Fitting a nanobody to a bacterial DUF3047 protein

How can a nanobody grip a surface where acidic side chains lie beside aromatic and aliphatic ones? That is the problem posed by this site on a bacterial DUF3047 domain-containing protein, since charged groups need partners when buried and nonpolar ones need a close fit. Every structure and outcome here is a computed prediction, not a laboratory measurement.

Target: MPRTTLSIAATAFLAALSIGSAFGQASKVVGEKAMFDDLPSPQFSGGGKDKAFKPKDWLEIETKLKISLAPEPPSKTADKITVKWYIAVKNPDKAGTYFLLTKTIDHVNVPLEEDIYCSVYLSPASIKRLTGSDKGGKNAVDLVGYEVLVGGEKKFEETNKNKVGWWNTSSDKISRSEVVPLLSKAETPFSNMWWDRYAEVSADKP

Starting nanobody: QVQLQESGGGLVQAGGSLRLSCAASGNSKYLRKMGWYRQAPGKEREFVAAIRSDGDTHYADSVKGRFTISRDNAKNTVYLQMNSLKPEDTAVYYCASGGGAYWGQGTQVTVSS

Computed backbone of the complex, before any changes:
């Protein structure tokens, strides 16, 4: 709506506040190229009969972010940030082509001014569907891109290969697909592991 | 497979120091994320510190500034330097890798007042 109103009586002061307010709360996101690697199934202690533990590989895709807001809220957290993931994986049925997998994850209570990780996963079953094996799934991944939104506005994007925004470009080699789901950390057995370094995932998805 | 062996535990007076070691062997792809957890009798196992193969670290709030995690990637060994020890640090300390897939047998740390 109107960004123009209050420039006059407090022009210098409202221009400083209005640069923050009229352009929205000022935000800065610094991030890295995403990393991805195999992560073995966790072993949990439990009652009942013991079974032989034979881990399978999850694929973990993650990035490290640092977020700043001006003015900084008293909580020293961002209420919500959104990470949109774009993962191109090899199509096992058509060599030289790829499936584009996507996932949008809302994070809440994100600490400001410190490094925090955000992640997305493929399960061993998904890896097996894509490759024929429930191990070594990182070899199926070609492109990993992501966008970070604060207040609904894109503030950062990055990719491991190609130019940023490749996920928006039409291609006869890359097709959007839901052949396998991307999962948030909360949807995996890792939800309670390394939790104090990962951005909290919104509880709006059970 | 990965095998983890902790060492360096023992009895120490409050205010003292100990250095724990975790020697790892096996498939190195599962050693990229390693860390320390601890468990006091009757309590749940709790996170202490973690280190990635690139050297990035993080700590539980209860140990920040007192404990330092480090690793020697050539030896596949992770260390926990524990300074300014308090009786509440008494626990069995476990090394873990692979996001919780592999655990050592644990080493006892006892801090007397």
């Amino acid at each position: 709506m109107p960004r123009t109103t209050l420039s006059i009586a407090a022009t210098a002061f409202l221009a400083a506040l209005s640069i923050g307010s009229a352009f929205g709360q000022a935000s800065k996101v610094v991030g890295e190229k995403a990393m991805f690697d195999d992560l073995p199934s966790p072993q949990f202690s439990g009652g009942g009969k013991d079974k032989a533990f034979k881990p399978k590989d999850w694929l973990e895709i993650e990035t490290k972010l640092k977020i700043s807001l001006a003015p900084e809220p008293p909580s020293k957290t961002a209420d919500k940030i959104t990470v949109k993931w774009y993962i191109a994986v090899k199509n096992p049925d058509k060599a030289g082509t790829y499936f584009l997998l996507t996932k949008t994850i809302d994070h809440v209570n994100v600490p400001l001014e410190e490094d925090i990780y955000c992640s997305v996963y493929l399960s061993p079953a998904s890896i097996k569907r894509l490759t024929g094996s429930d191990k070594g799934g990182k070899n199926a991944v070609d492109l990993v891109g992501y966008e970070v939104l604060v207040g609904g506005e894109k503030k950062f994007e990055e990719t491991n290969k190609n130019k940023v925004g490749w996920w928006n470009t039409s291609s006869d080699k890359i097709s959007r697909s839901e052949v396998v789901p991307l999962l948030s950390k909360a949807e995996t057995p890792f939800s309670n592991m390394w939790w104090d370094r990962y951005a909290e995932v919104s509880a709006d998805k059970p | 497979q990965v095998q983890l062996q902790e060492s360096g535990g023992g009895l120490v007076q409050a205010g003292g120091s100990l250095r724990l070691s975790c020697a790892a062997s096996g498939n190195s792809k599962y050693l990229r994320k390693m860390g320390w957890y601890r468990q006091a009798p009757g309590k749940e196992r709790e996170f202490v510190a973690a280190i990635r193969s690139d050297g990035d670290t993080h700590y539980a709030d209860s140990v920040k500034g007192r404990f330092t995690i480090s690793r020697d990637n050539a030896k596949n060994t992770v260390y926990l330097q524990m300074n300014s020890l308090k009786p509440e640090d008494t626990a069995v300390y476990y090394c873990a890798s692979g996001g919780g897939a592999y655990w050592g047998q644990g080493t006892q740390v006892t801090v007397s007042s």

Numbering is sequential along each chain, not by an antibody scheme. Mutations are always in the binder, and each variant is compared with its parent, the best design so far.

1. Problem: Y30 in CDR1 rests on target P40 and hydrogen-bonds to target D57. G35 grazes target W194, and T57 in CDR2 makes a backbone hydrogen bond with target R197. Is Y30L/G35Y/T57R a predicted improvement or regression? Solution: A large regression, with no reliable pose. Losing the tyrosine hydroxyl or crowding position 35 could be responsible, but the three effects cannot be separated.

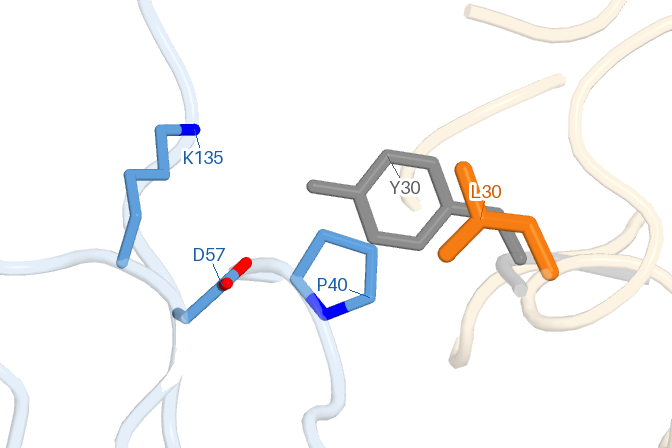
Y30L near target P40, D57 and K135, with the old side chain gray, the new one orange and target residues blue. Here and below, any dashes link polar atoms that lie close in one sampled model; the text counts only contacts that most of the models share.

2. Problem: R32 in CDR1 lies against target D37 and forms a salt bridge with it. Is predicted binding worse or better with R32N? Solution: Worse. Asparagine hydrogen-bonds to D37, but a short neutral amide is probably a poor substitute for the charge pair.

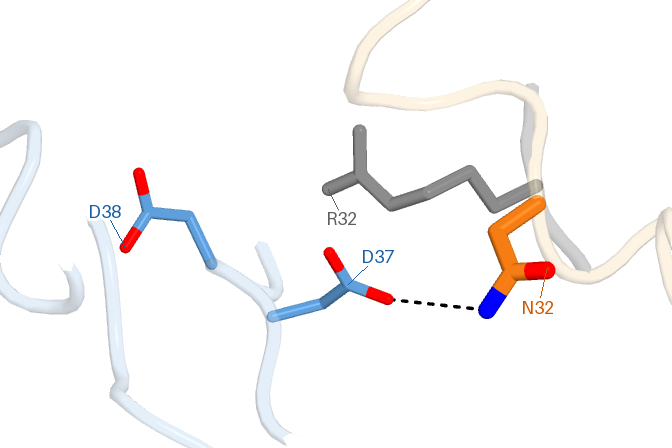
R32N with target D37 and D38.

3. Problem: In CDR2, S53 has no lasting contact, while H58 hydrogen-bonds to target D196 and packs against it and R197. G99 in CDR3 skims target L39, P42, F190, M193 and W194. True or false: S53W/H58K/G99F weakens predicted binding. Solution: True, greatly. F99 meets target F190, M193 and W194, K58 pairs with target D196, and W53 brushes target M35. The pose shifts and binder F47 leaves W194, but these contacts do not explain the loss.

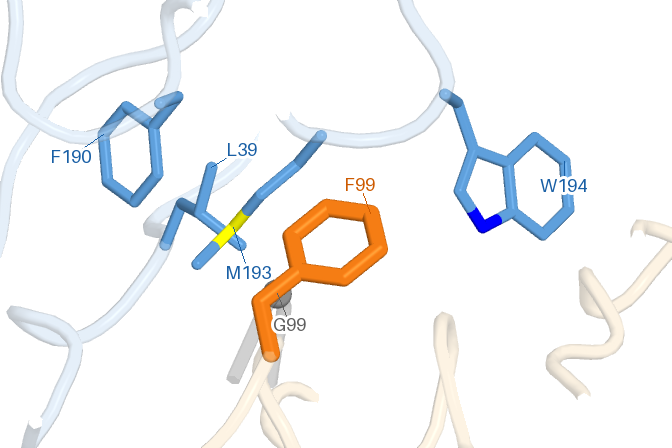
G99F among target L39, F190, M193 and W194.

4. Problem: G98 in CDR3 lightly touches target L39 and P40. Does G98P improve or impair modelled binding? Solution: It impairs it severely, leaving no dependable placement. Proline restricts the backbone and may forbid a loop shape that glycine allows.

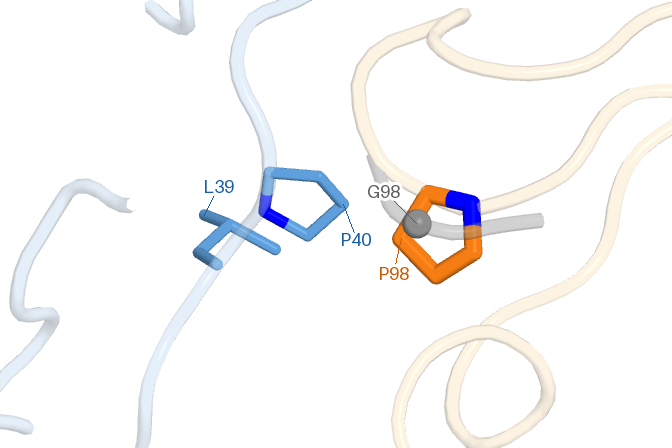
G98P beside target L39 and P40.

5. Problem: K33 in CDR1 forms salt bridges with target E60 and E62 and a hydrogen bond with target Y198. S53 and G99 still make little contact. Is predicted binding worse or better with K33R/S53W/G99F? Solution: Better, and this becomes the parent. The pose shifts, R33 keeps the lysine's partners, W53 covers target M35, and F99 nestles among target L39, F190, M193 and W194. Burying nonpolar surface plausibly helps, though this comparison credits no single mutation.

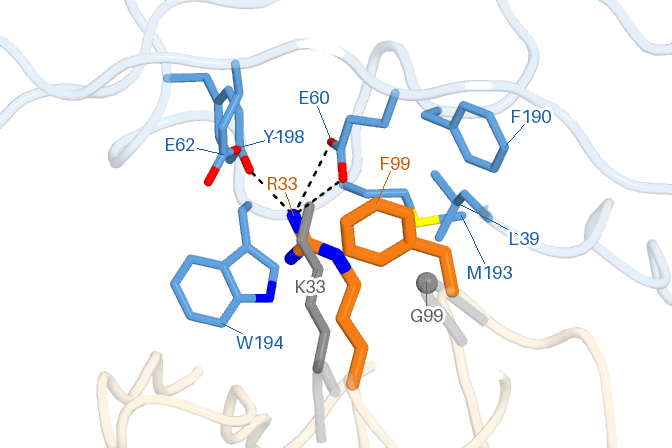
K33R and G99F with target L39, E60, E62, F190, M193, W194 and Y198.

6. Problem: R32 retains its salt bridge to target D37. True or false: R32S makes a weaker predicted binder. Solution: True, much weaker. Serine finds no steady partner, and binder R52 loses its hydrogen bond to target Y198. Both reach and charge seem to matter here.

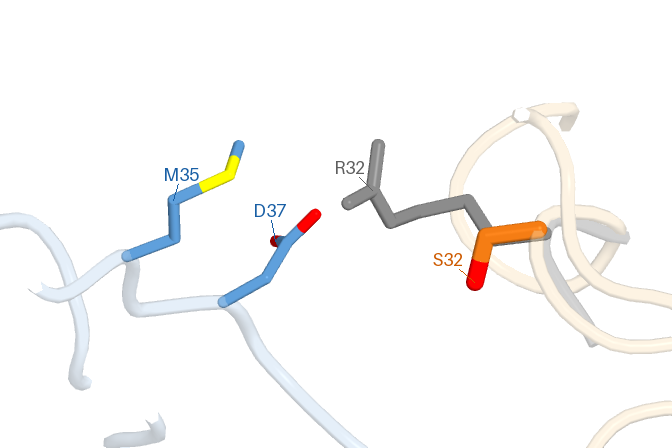
R32S near target M35 and D37.

7. Problem: With R32 again paired to target D37, is R32T a predicted improvement or regression? Solution: A steep regression, without a trustworthy pose. Threonine, like asparagine and serine, is short and neutral, which points again to the lost salt bridge.

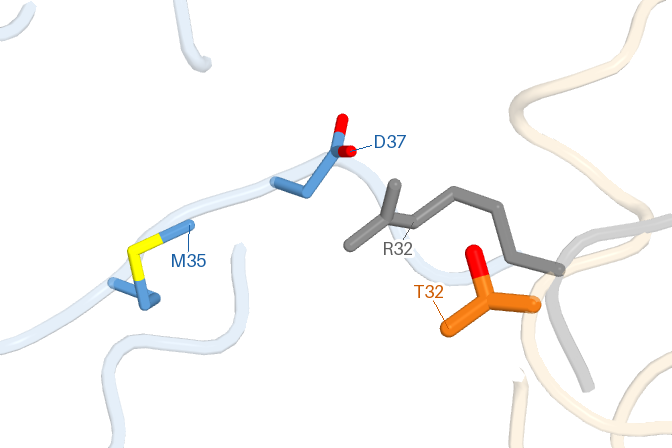
R32T near target M35 and D37.

8. Problem: D56 in CDR2 hydrogen-bonds to target Y117 and forms a salt bridge with target R197. Is modelled binding worse or better with D56Y? Solution: Far worse, and the binder's placement becomes uncertain. Tyrosine removes the countercharge to R197 and may be too bulky.

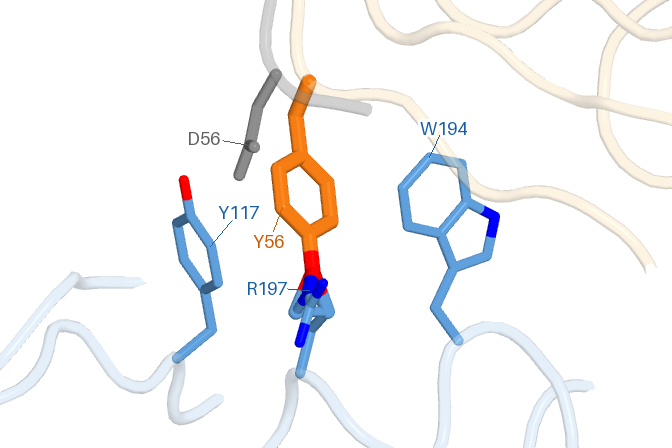
D56Y with target Y117, W194 and R197.

9. Problem: A50 in CDR2 sits against target W194. True or false: A50K weakens predicted binding. Solution: True, sharply, and no convincing complex emerges. A long, charged side chain probably cannot fit where a methyl group meets the indole ring.

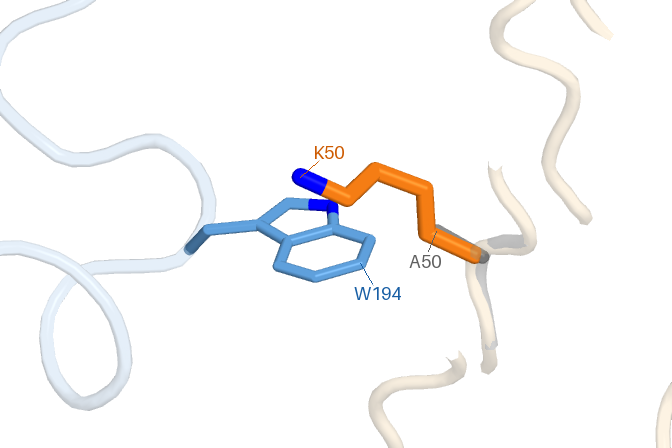
A50K beside target W194, with the variant laid onto the parent's pose.

10. Problem: D54 in CDR2 only grazes target Y117. Is D54R a step forward or back in predicted binding? Solution: A step back. Arginine just brushes target M35. Binder R33 and F47 gain contact with target W194, but W53 leaves M35 and D56 loses its salt bridge to target R197. The charge reversal may unsettle the loop.

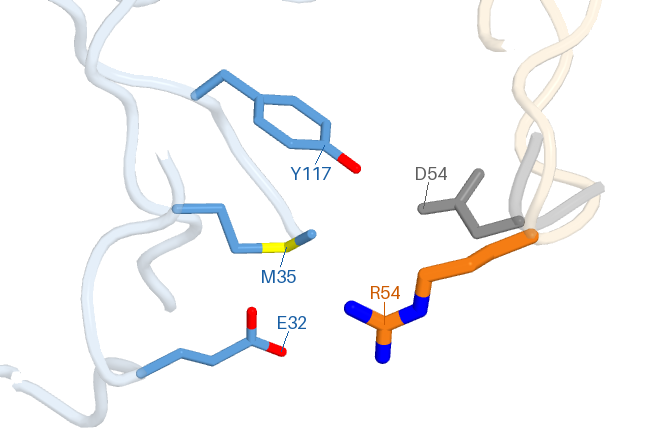
D54R near target E32, M35 and Y117.

11. Problem: H58 now lies against target W194 and R197 and hydrogen-bonds to target D196. Is predicted binding worse or better with H58K? Solution: Better, giving a new parent. Lysine stays against W194 and forms a salt bridge with D196, the likely gain. This design differs from the poorly faring variant 3 only by K33R, so arginine at 33 appears important in this combination, perhaps because its broad guanidinium spans the target's two glutamates better.

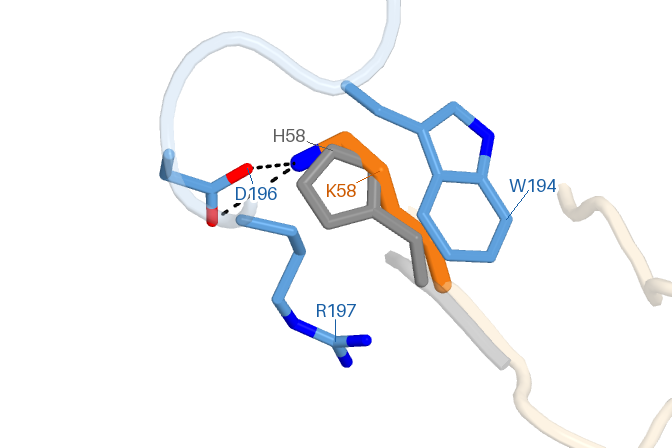
H58K with target W194, D196 and R197.

12. Problem: F99 fits among target L39, F190, M193 and W194. True or false: F99M lowers predicted affinity. Solution: True, by a wide margin. Methionine keeps the other partners but loses W194, and binder Y30, D56 and A101 also shed packing contacts. A flat, rigid ring seems to fill this patch better than a flexible chain.

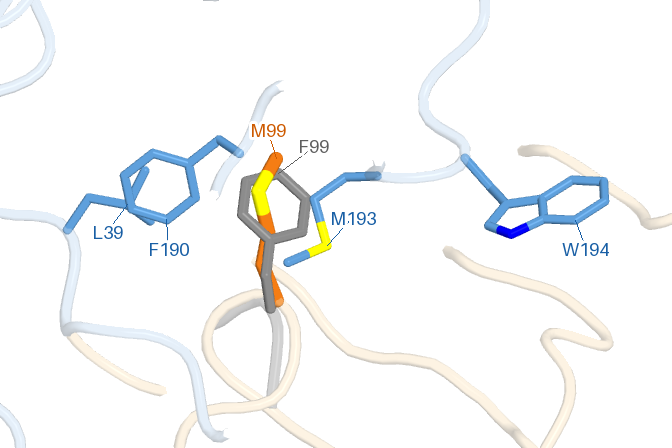
F99M among target L39, F190, M193 and W194.

13. Problem: A101 in CDR3 rests on target P40 and P55. Is A101F a predicted improvement or regression? Solution: A major regression, with no credible pose. The space by the prolines probably admits a methyl group but not a phenyl ring.

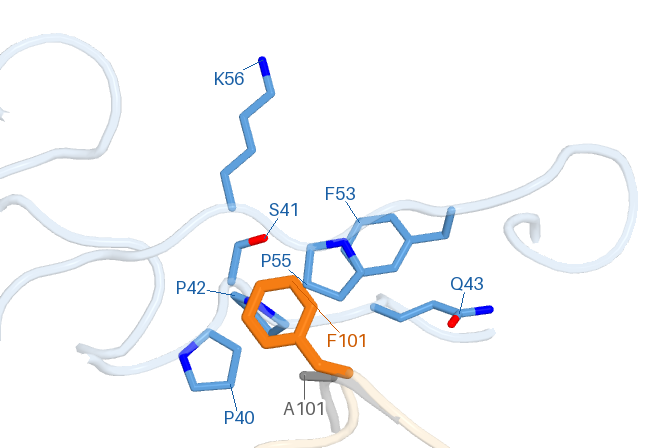
A101F, laid onto the parent's pose, near target P40, Q43, F53 and P55.

14. Problem: K29 in CDR1 leans on target D38 and forms salt bridges with it and target D57. Is modelled binding worse or better with K29S? Solution: Better, and the mutation is kept. Serine gives up both salt bridges and hydrogen-bonds to target D37 and K138. It may help by removing a positive charge near K138, or by being cheaper to immobilize than lysine.

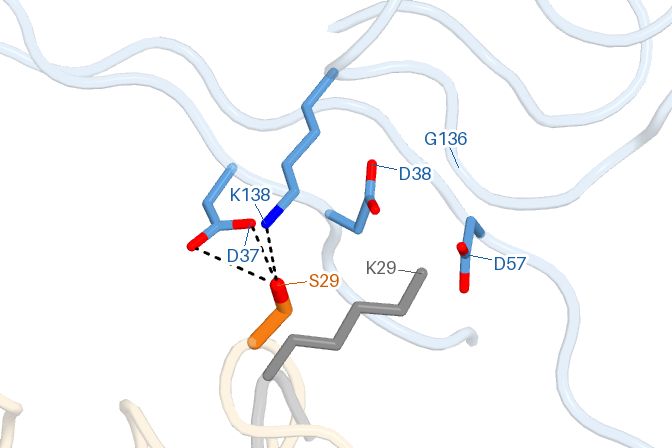
K29S with target D37, D38, D57 and K138.

15. Problem: R52 in CDR2 forms a salt bridge with target E62, packs against target Y117 and W194, and hydrogen-bonds to target Y198. True or false: R52D weakens predicted binding. Solution: True, drastically, and the pose is unresolved. Aspartate would likely repel E62 and fall short of the aromatic rings.

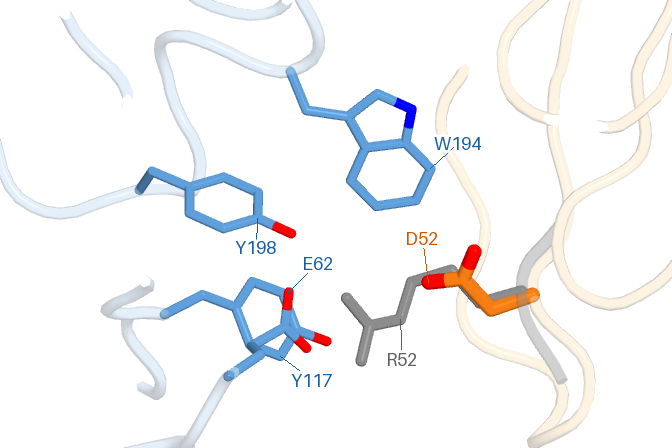
R52D, laid onto the parent's pose, with target E62, Y117, W194 and Y198.

16. Problem: Y30 contacts target P40 and D57, R33 engages target E60, E62 and Y198, and F99 fills the patch around target F190. Is Y30P/R33T/F99R a predicted improvement or regression? Solution: A large regression, with no settled pose. The variant removes a hydroxyl and an acid-pairing charge while putting arginine into nonpolar surroundings, and any of these could be responsible.

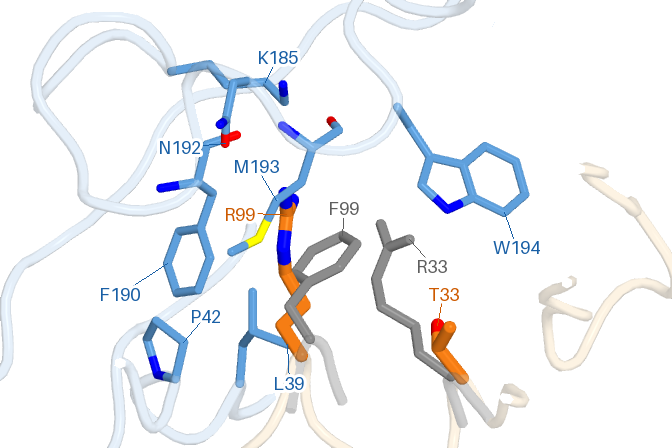
F99R and R33T, laid onto the parent's pose, with target L39, F190, M193 and W194 among the residues drawn.

The best design is variant 14, carrying K29S/K33R/S53W/H58K/G99F. It has a confidently modelled interface and is predicted to bind far better than the starting nanobody.

Final nanobody: QVQLQESGGGLVQAGGSLRLSCAASGNSSYLRRMGWYRQAPGKEREFVAAIRWDGDTKYADSVKGRFTISRDNAKNTVYLQMNSLKPEDTAVYYCASGFGAYWGQGTQVTVSS

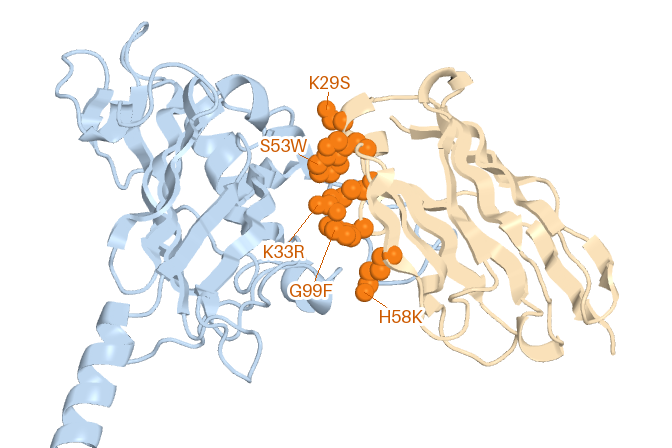
The final complex, with the target pale blue, the binder pale orange and side chains that differ from the start as orange spheres.

What does this target want? The predictions favor long, positive side chains facing its acids: arginines at binder positions 32, 33 and 52 for target D37, E60 and E62, and lysine at 58 for target D196. They favor aspartate at 56 opposite target R197, and serine over lysine at 29, near target K138. Phenylalanine at 99 suits the patch formed by target L39, F190, M193 and W194. Binder Y30 and W53 add packing on target P40 and M35, though neither is tested alone.

The predictions favor keeping positions 50 and 101 small and 98 as glycine. They argue against short neutral residues at 32, charge reversal at 52 or 54, tyrosine at 56, and trading the ring at 99 for a flexible chain.